The surface this nanobody covers on Clostridium flavodoxin, a small electron carrier, runs from a largely hydrophobic helix across neighbouring strands to loops with exposed backbone.

Target: MKTVIIYSTKHEFTKDCSIKLSQKLNGDVELFNLKENNDVKLDQYDNVIIGSPIYMGQILKEIQKFCMENLDKLKDKNIGLFLCGMSEEKKMQEFFNAFPEALLNKSIVKECFGGAFIFKKMNFFEKFIVKRITKSSDDMMKNEEENIDKFAQKFNLIEK

Starting binder: QVQLVESGGGLVQAGGSLRLSCAASGSLFSNEAMGWYRQAPGKQRELVAAILADGVTLYADSVKGRFTISRDNAKNTVYLQMNSLKPGDTAVYYCNLMRVEGVSQDYYWGQGTQVTVSS

The predicted pose of the binder on its target:
């Protein structure tokens, strides 16, 4: 079984989550960052995991484009989806807003892996509001390690 | 569960004024900000103005000096007073609540109200 984790990131948090997930998955796992290269050959993979941070209810444009352009090929794969940057309470709404319905219906696991505030990477308005609310000038991050474990466990069961 | 109800849109001539209102369910908490975004056809949704629970305000450069955001805490209602309107202000205006918890940013949106500024 060959797995690819396809992700994109504005900062390192989603990359770090992808690396952590890859270490918990069975079989041969490759990481593919769409910011660096958009030429992924899906035919060689049985399992496709797609991850993105979410901003204002939207995944990154390169992930949106990848999902739409490859929807026919993705329907034949075992699909996992993850998002970063939203609360658990909004998880289902954000997944429905972010991904095509066909991909959501095919997915075997959907999880939130936590989030980060990396102020250097935020736009002016977000940075101002978040710093004022949190009363912090330091970057913040939280990995939802239990959710990464749950994702891997559910996904590994299908490979058996 | 957050509910936002906008009102006050409509058709107005350039140079005119409108006042938008957004009633929010419940109280505005210290970890929340309310505001207005707008979206013109074919364009991305953009921030117009925001007000934080402590009363601090923030404006897009394109509306500074013309628009004023305010809040009535007793009614849990946020207002956008729009003066000196220009045709370029034509858009659907969305009330927004942004909630920050830990490292999460959750966005809640109203249905939108149309503002049309004629020449």
């Amino acid at each position: 079984m060959k797995t690819v984790i396809i992700y994109s990131t504005k900062h390192e948090f989603t990359k770090d989550c992808s690396i952590k997930l890859s270490q918990k998955l069975n079989g041969d796992v490759e990481l593919f960052n769409l910011k660096e290269n958009n030429d992924v050959k899906l035919d060689q993979y049985d399992n496709v995991i797609i991850g993105s941070p979410i901003y204002m209810g939207q995944i990154l444009k390169e992930i949106q484009k990848f999902c739409m352009e490859n929807l026919d090929k993705l329907k034949d794969k075992n699909i996992g989806l993850f998002l970063c940057g939203m609360s658990e309470e909004k998880k289902m709404q954000e997944f429905f807003n972010a991904f095509p319905e066909a991909l959501l219906n095919k997915s075997i696991v959907k999880e939130c892996f936590g989030g980060a505030f990396i102020f250097k990477k935020m736009n002016f308005f977000e940075k101002f509001i978040v710093k004022r609310i949190t009363k912090s000038s330091d970057d913040m991050m939280k990995n939802e390690e239990e959710n990464i474990d749950k994702f891997a466990q559910k996904f590994n069961l299908i490979e058996k | 569960q957050v509910q936002l109800v906008e009102s006050g849109g409509g058709l107005v001539q350039a140079g005119g004024s409108l006042r938008l209102s957004c009633a929010a369910s419940g109280s505005l908490f210290s970890n929340e900000a309310m505001g207005w975004y707008r979206q013109a056809p074919g364009k991305q949704r953009e921030l117009v103005a925001a007000i934080l629970a402590d009363g601090v305000t923030l404006y897009a450069d394109s509306v500074k000096g013309r628009f004023t955001i305010s809040r009535d805490n007793a009614k849990n209602t946020v207002y956008l007073q729009m003066n000196s309107l220009k045709p370029g202000d034509t858009a659907v205006y969305y009330c927004n609540l942004m909630r920050v918890e830990g490292v999460s940013q959750d966005y809640y949106w109203g249905q939108g109200t149309q503002v049309t500024v004629s020449s």

All structures and outcomes here are computed, not measured. Numbering is sequential along each chain, not by an antibody scheme. Edited residues are always the binder's, and the starting design is the first lead.

Binder Ser30 in CDR1 grazes target Ile133, while in CDR3 Ser104 hydrogen-bonds to target Met86's backbone and Tyr108 rests on target Lys90. Do S30W, S104M and Y108D strengthen or weaken binding?

Result: They are predicted to weaken it greatly, and no reliable binding pose emerges. Losing the ring against Lys90 may contribute.

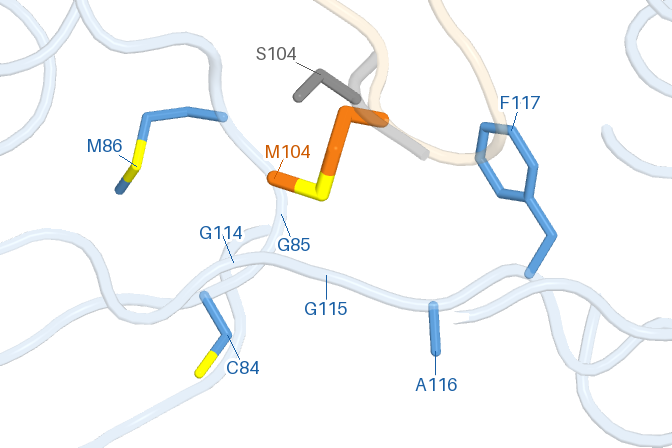
S104M overlaid on the earlier pose, old side chain gray and new orange, with target Gly85, Met86 and Phe117 in blue. Here and below, any dashes link polar atoms that lie close in one sampled model; some don't hold up in repeat predictions, and the text doesn't count them.

Would you regret ordering S30G with Y108I, changing the same neighbours of target Ile133 and Lys90?

Result: Probably; predicted binding is far worse, with no dependable pose. Branched isoleucine may be a poor substitute for a flat ring, or glycine may loosen CDR1.

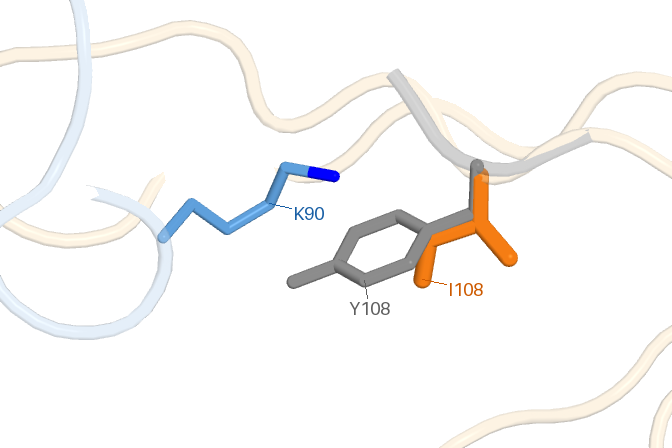
Y108I overlaid on the earlier pose, beside target Lys90.

Binder Leu28 has no lasting contact, Leu52 in CDR2 touches target Arg132, and Ser104 meets target Met86 and Ser87. Should L28I, L52F and S104F concern you?

Result: No, predicted binding is about the same, and the lead stays. Phe52 adds target Phe128, Ile129 and Ile133, while Phe104 trades serine's hydrogen bond for contact with target Gly85, Gly114 and Gly115. Binder Val56 loses target Phe128, but the contacts do not clearly explain the tie.

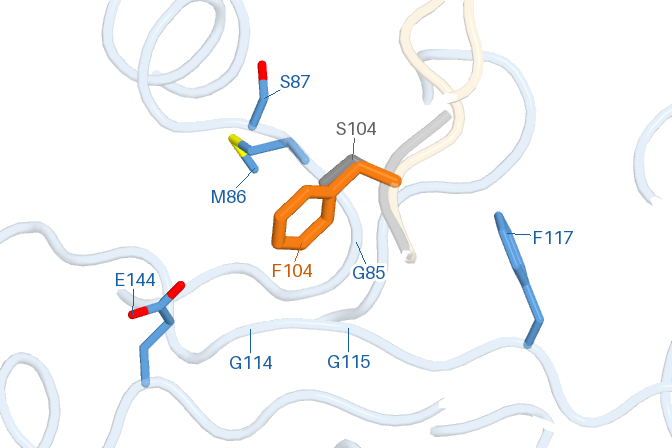
S104F among target Gly85, Met86, Ser87, Gly114 and Gly115.

Binder Gly102 brushes target Phe117 and Met140, Gln105 pairs backbones with target Gly85, and Tyr107 lies on target Met56. Are G102Y, Q105D and Y107R, all in CDR3, worth making?

Result: Probably not; binding is predicted to fall steeply, leaving the pose uncertain. Two new charges may be poor partners for target Phe117 and Met56.

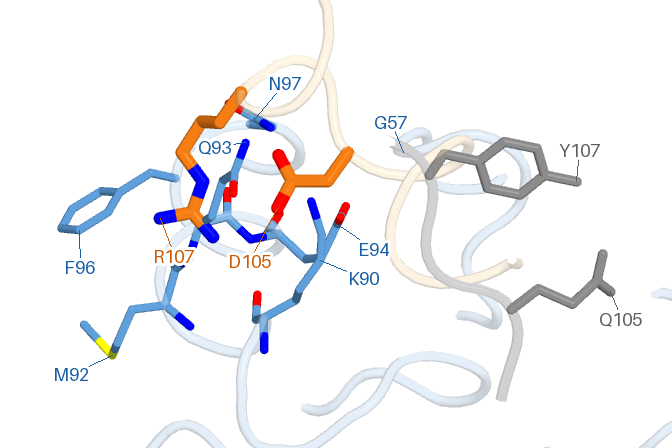
Y107R and Q105D overlaid on the earlier pose, with target Gly57, Lys90 and Glu94.

Binder Val103 sits against target Gly115 and Met140 through Lys142, while Ser104 and Asp106 hydrogen-bond to target Met86 and Ser87 respectively. Would a variant with V103T, S104Y and D106E beat the current lead?

Result: Probably not; it is predicted to fall far short, without a trustworthy pose. Glutamate's extra carbon may misalign the bonds to Ser87.

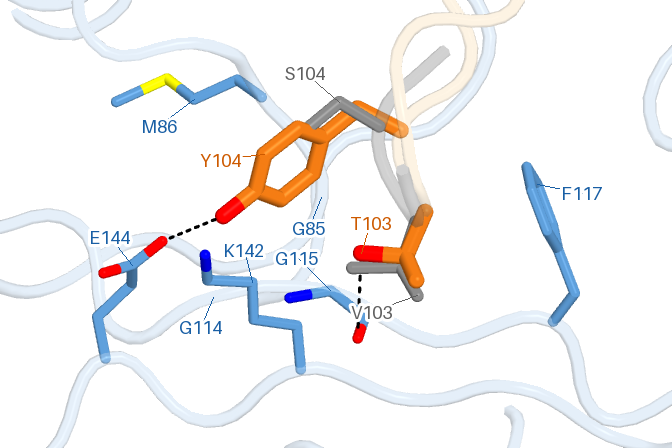
V103T and S104Y with target Met86, Gly115 and Lys142.

Binder Ser104 bonds to target Met86, Gln105 touches target Gly85 and Phe117, and Tyr108 meets target Lys90. Do S104Y, Q105S and Y108K strengthen or weaken binding?

Result: They are predicted to weaken it greatly, with no reliable pose. The new lysine lacks tyrosine's ring and may repel target Lys90.

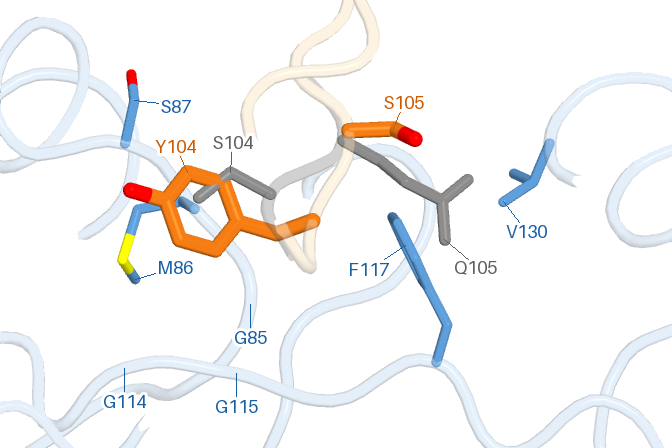
S104Y and Q105S overlaid on the earlier pose, with target Gly85, Met86 and Phe117.

Binder Glu101 in CDR3 has no regular partner, and Ser104 bonds to target Met86. Would you regret ordering E101T with S104F?

Result: No, predicted binding improves greatly, and this becomes the current lead. Thr101 also lacks steady contacts, while Phe104 spreads over target Met86, Ser87 and a patch formed by Gly85, Gly114 and Gly115. Glycines expose backbone on which a ring can lie, a plausible benefit. Yet S104F also appears in the third round's tie, so it cannot take sole credit.

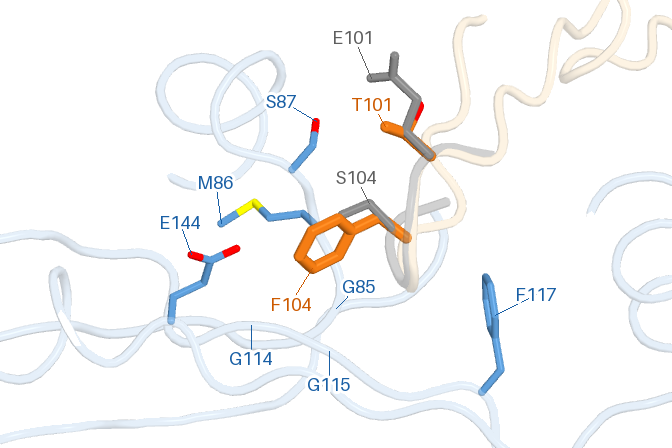
S104F and E101T with target Gly85, Met86, Gly114 and Gly115.

Binder Glu32 skims target Ile133, Val100 touches target Phe117 and Ile133, and Asp106 bonds to target Ser87 near the target's like-charged Glu89. Should E32I, V100W and D106L concern you?

Result: Yes, predicted binding worsens sharply, and the pose is unresolved. Tryptophan may crowd its site, and leucine cannot make aspartate's side-chain hydrogen bonds.

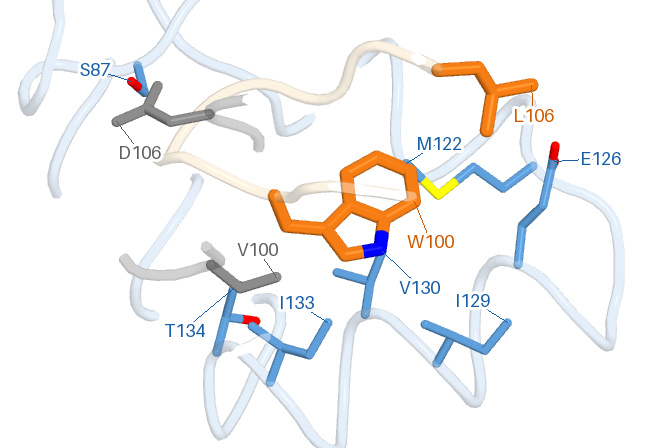
V100W and D106L with target Ser87, Ile129 and Ile133.

Binder Leu58 covers target Phe125, Phe128 and Ile129, Val103 lies by target Met140, and Asp106 holds target Ser87. Are L58I, V103I and D106S worth making?

Result: Probably not; a large drop is predicted, with no settled pose. Serine may be too short to replace aspartate, though either isoleucine could also fit badly.

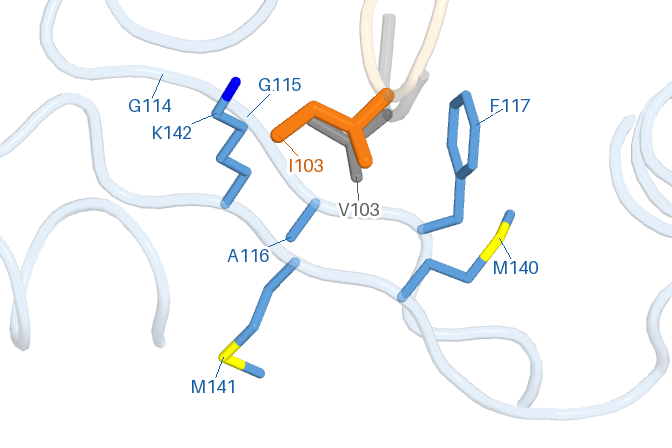
V103I with target Gly115, Met140 and Lys142.

Binder Ala33 grazes target Ile129, and Val103 rests on the target strands. Would A33V with V103P beat the current lead?

Result: Probably not; it is predicted to fall short. Val33 also brushes target Ile133, Pro103 adds target Ala116, and Phe104 reaches target Lys142. Binder Tyr107, however, loses a hydrogen bond to target Glu126, which is at best a partial explanation.

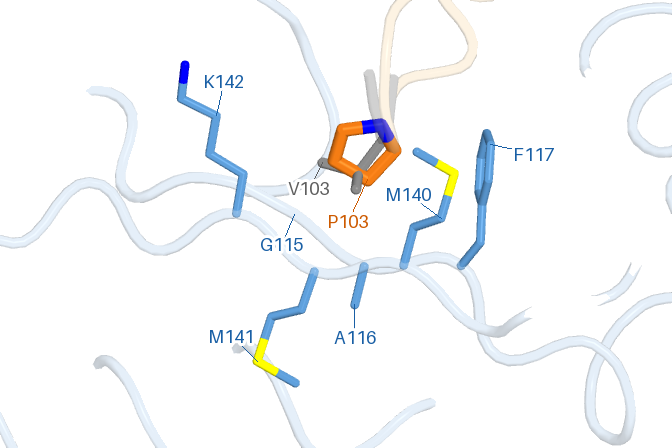
V103P with target Gly115, Ala116 and Met140.

Binder Tyr59 skims target Phe125, Asp106 bonds to target Ser87, and Tyr107 meets target Tyr55, Met56, Lys90 and Glu126. Do Y59L, D106E and Y107F strengthen or weaken binding?

Result: They are predicted to weaken it severely, leaving no credible pose. Phenylalanine lacks tyrosine's bonding hydroxyl, and glutamate may again fit poorly at Ser87.

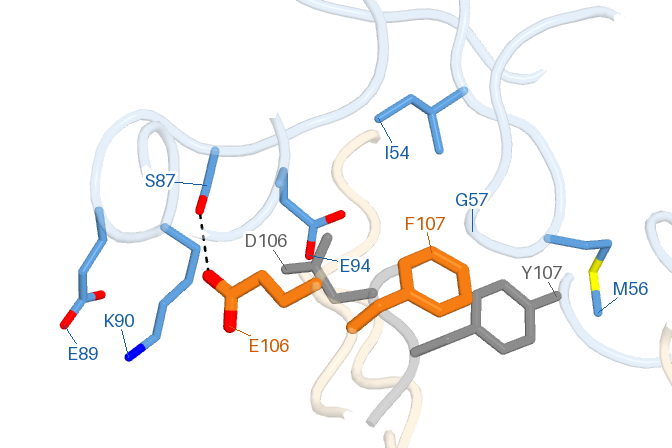
Y107F and D106E with target Met56, Ser87, Glu89 and Lys90.

Binder Leu58 and, faintly, Tyr59 touch the target helix, while Phe104 covers the target's glycine patch. Would you regret ordering L58K, Y59F and F104G?

Result: Probably; predicted binding gets much worse and the pose is uncertain. Likely costs are a charge on a greasy surface and the missing ring.

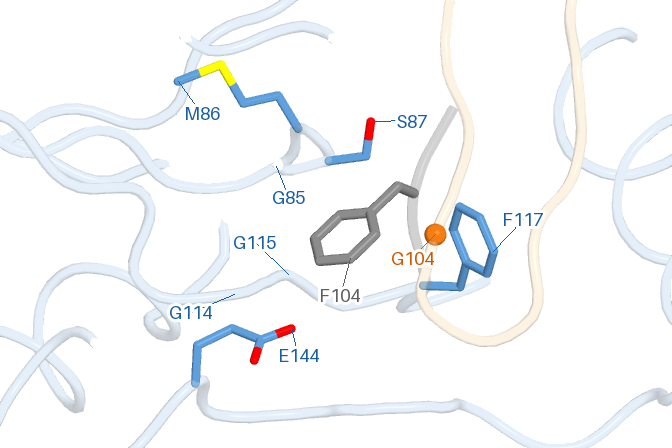
F104G overlaid on the earlier pose, with target Gly85, Gly114 and Gly115.

Binder Val56 contacts target Phe128 and Arg132, while Val103 and Phe104 share target Gly115. Should V56F, V103P and F104G concern you?

Result: Yes, binding is predicted to worsen greatly, with no dependable pose. Proline beside glycine may reshape CDR3 just as it loses its ring.

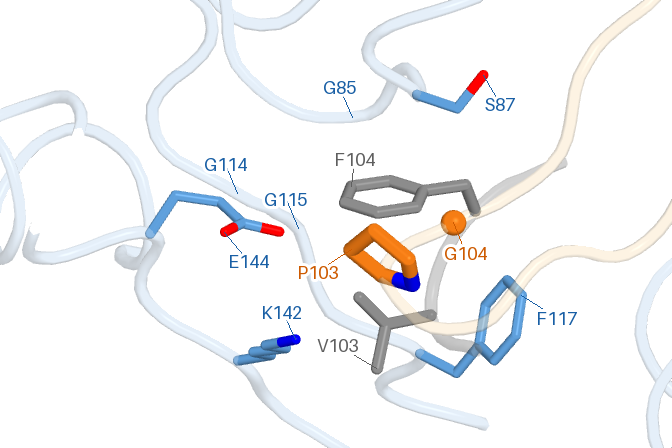
V103P and F104G overlaid on the earlier pose, with target Gly115, Phe117 and Lys142.

Binder Leu52 touches target Arg132, Met98 touches target Ile129, and Val103 lies on the target strands. Are L52F, M98Q and V103P worth making?

Result: Probably, yes. A gain is predicted, and all three join the current lead. Phe52 spans target Phe128, Ile129, Arg132 and Ile133, Gln98 keeps Ile129, and Pro103 adds target Ala116. Binder Ala33, Gln44 and Val100 gain target Ile133, Lys61 and Thr134 respectively, while Gln105 loses target Val130 and Tyr107 its bond to target Glu126. Broader helix coverage may help, but L52F and V103P each appear earlier without a gain, so the accompanying edits seem to matter.

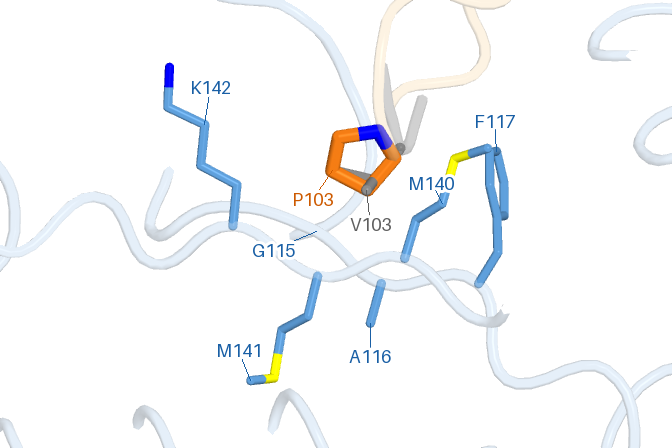
V103P with target Ala116, Met140, Met141 and Lys142.

Binder Val56 meets target Phe128 and Arg132, Phe104 covers the glycine patch, and Gln105 touches target Gly85 and Phe117. Would V56F, F104G and Q105I beat the current lead?

Result: Probably not; predicted binding falls far short, without a reliable pose. Removing the ring is again a plausible cause.

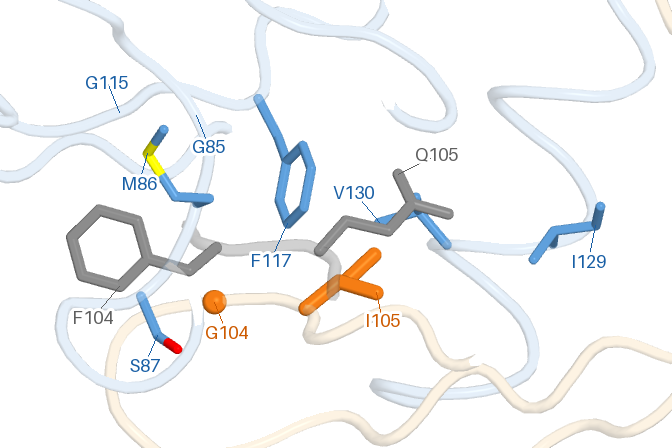
F104G and Q105I overlaid on the earlier pose, with target Gly85, Met86 and Phe117.

Binder Ser30 grazes target Ile133, while Gln105 and Tyr107 bond through their backbones to target Gly85 and Lys90. Do S30T, Q105M and Y107P strengthen or weaken binding?

Result: They are predicted to weaken it. Thr30 has no lasting contact, and Pro107 keeps target Met56 and Lys90. Met105 touches target Phe117, Ile129 and Val130 but loses the Gly85 bond, a loss that may outweigh the extra packing.

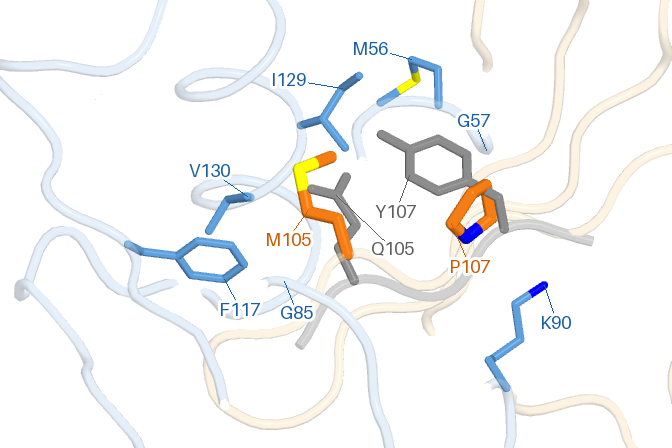
Q105M and Y107P with target Met56, Gly85, Lys90 and Phe117.

Binder Phe104 covers the glycine patch and target Lys142, and Tyr108 leans on target Lys90. Would you regret ordering F104S with Y108Q?

Result: Probably; predicted binding is far worse, with no settled pose. Since the starting design docks with Ser104, losing Tyr108 may well contribute.

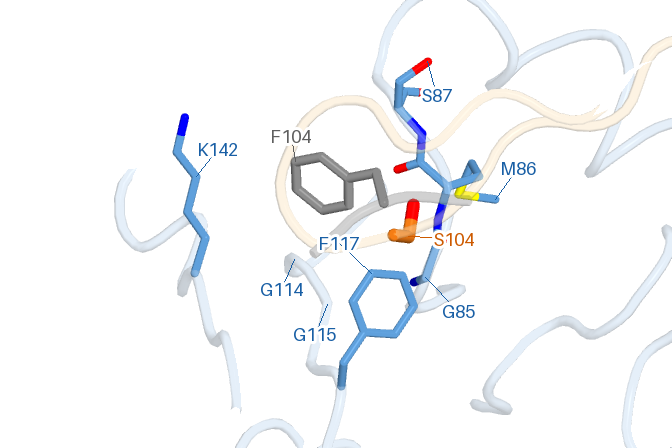
F104S overlaid on the earlier pose, with target Gly85, Gly115 and Lys142.

The best design carries L52F, M98Q, E101T, V103P and S104F, and is predicted to bind far better than the start, with a confidently modelled interface.

Final binder: QVQLVESGGGLVQAGGSLRLSCAASGSLFSNEAMGWYRQAPGKQRELVAAIFADGVTLYADSVKGRFTISRDNAKNTVYLQMNSLKPGDTAVYYCNLQRVTGPFQDYYWGQGTQVTVSS

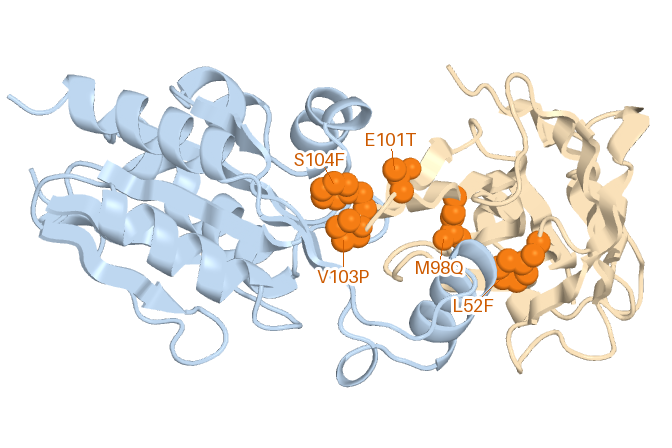
The final complex, target pale blue and binder pale orange, with side chains changed from the start as orange spheres.

The predictions favor a binder with phenylalanine at 104 over the target's glycine patch and a compact nonpolar residue at 103 against the strands. Along the target helix they favor hydrophobic binder residues Phe52, Val56, Leu58 and Val100, with Asp54 forming a salt bridge to target Arg132. They also favor keeping binder Gln105 and Asp106 bonded to target Gly85 and Ser87, and Tyr107 and Tyr108 against target Met56 and Lys90. They discourage glycine at 104, replacing Asp106 or Tyr108, and new charges on nonpolar contacts. Because edits always come in groups, each preference remains an inference.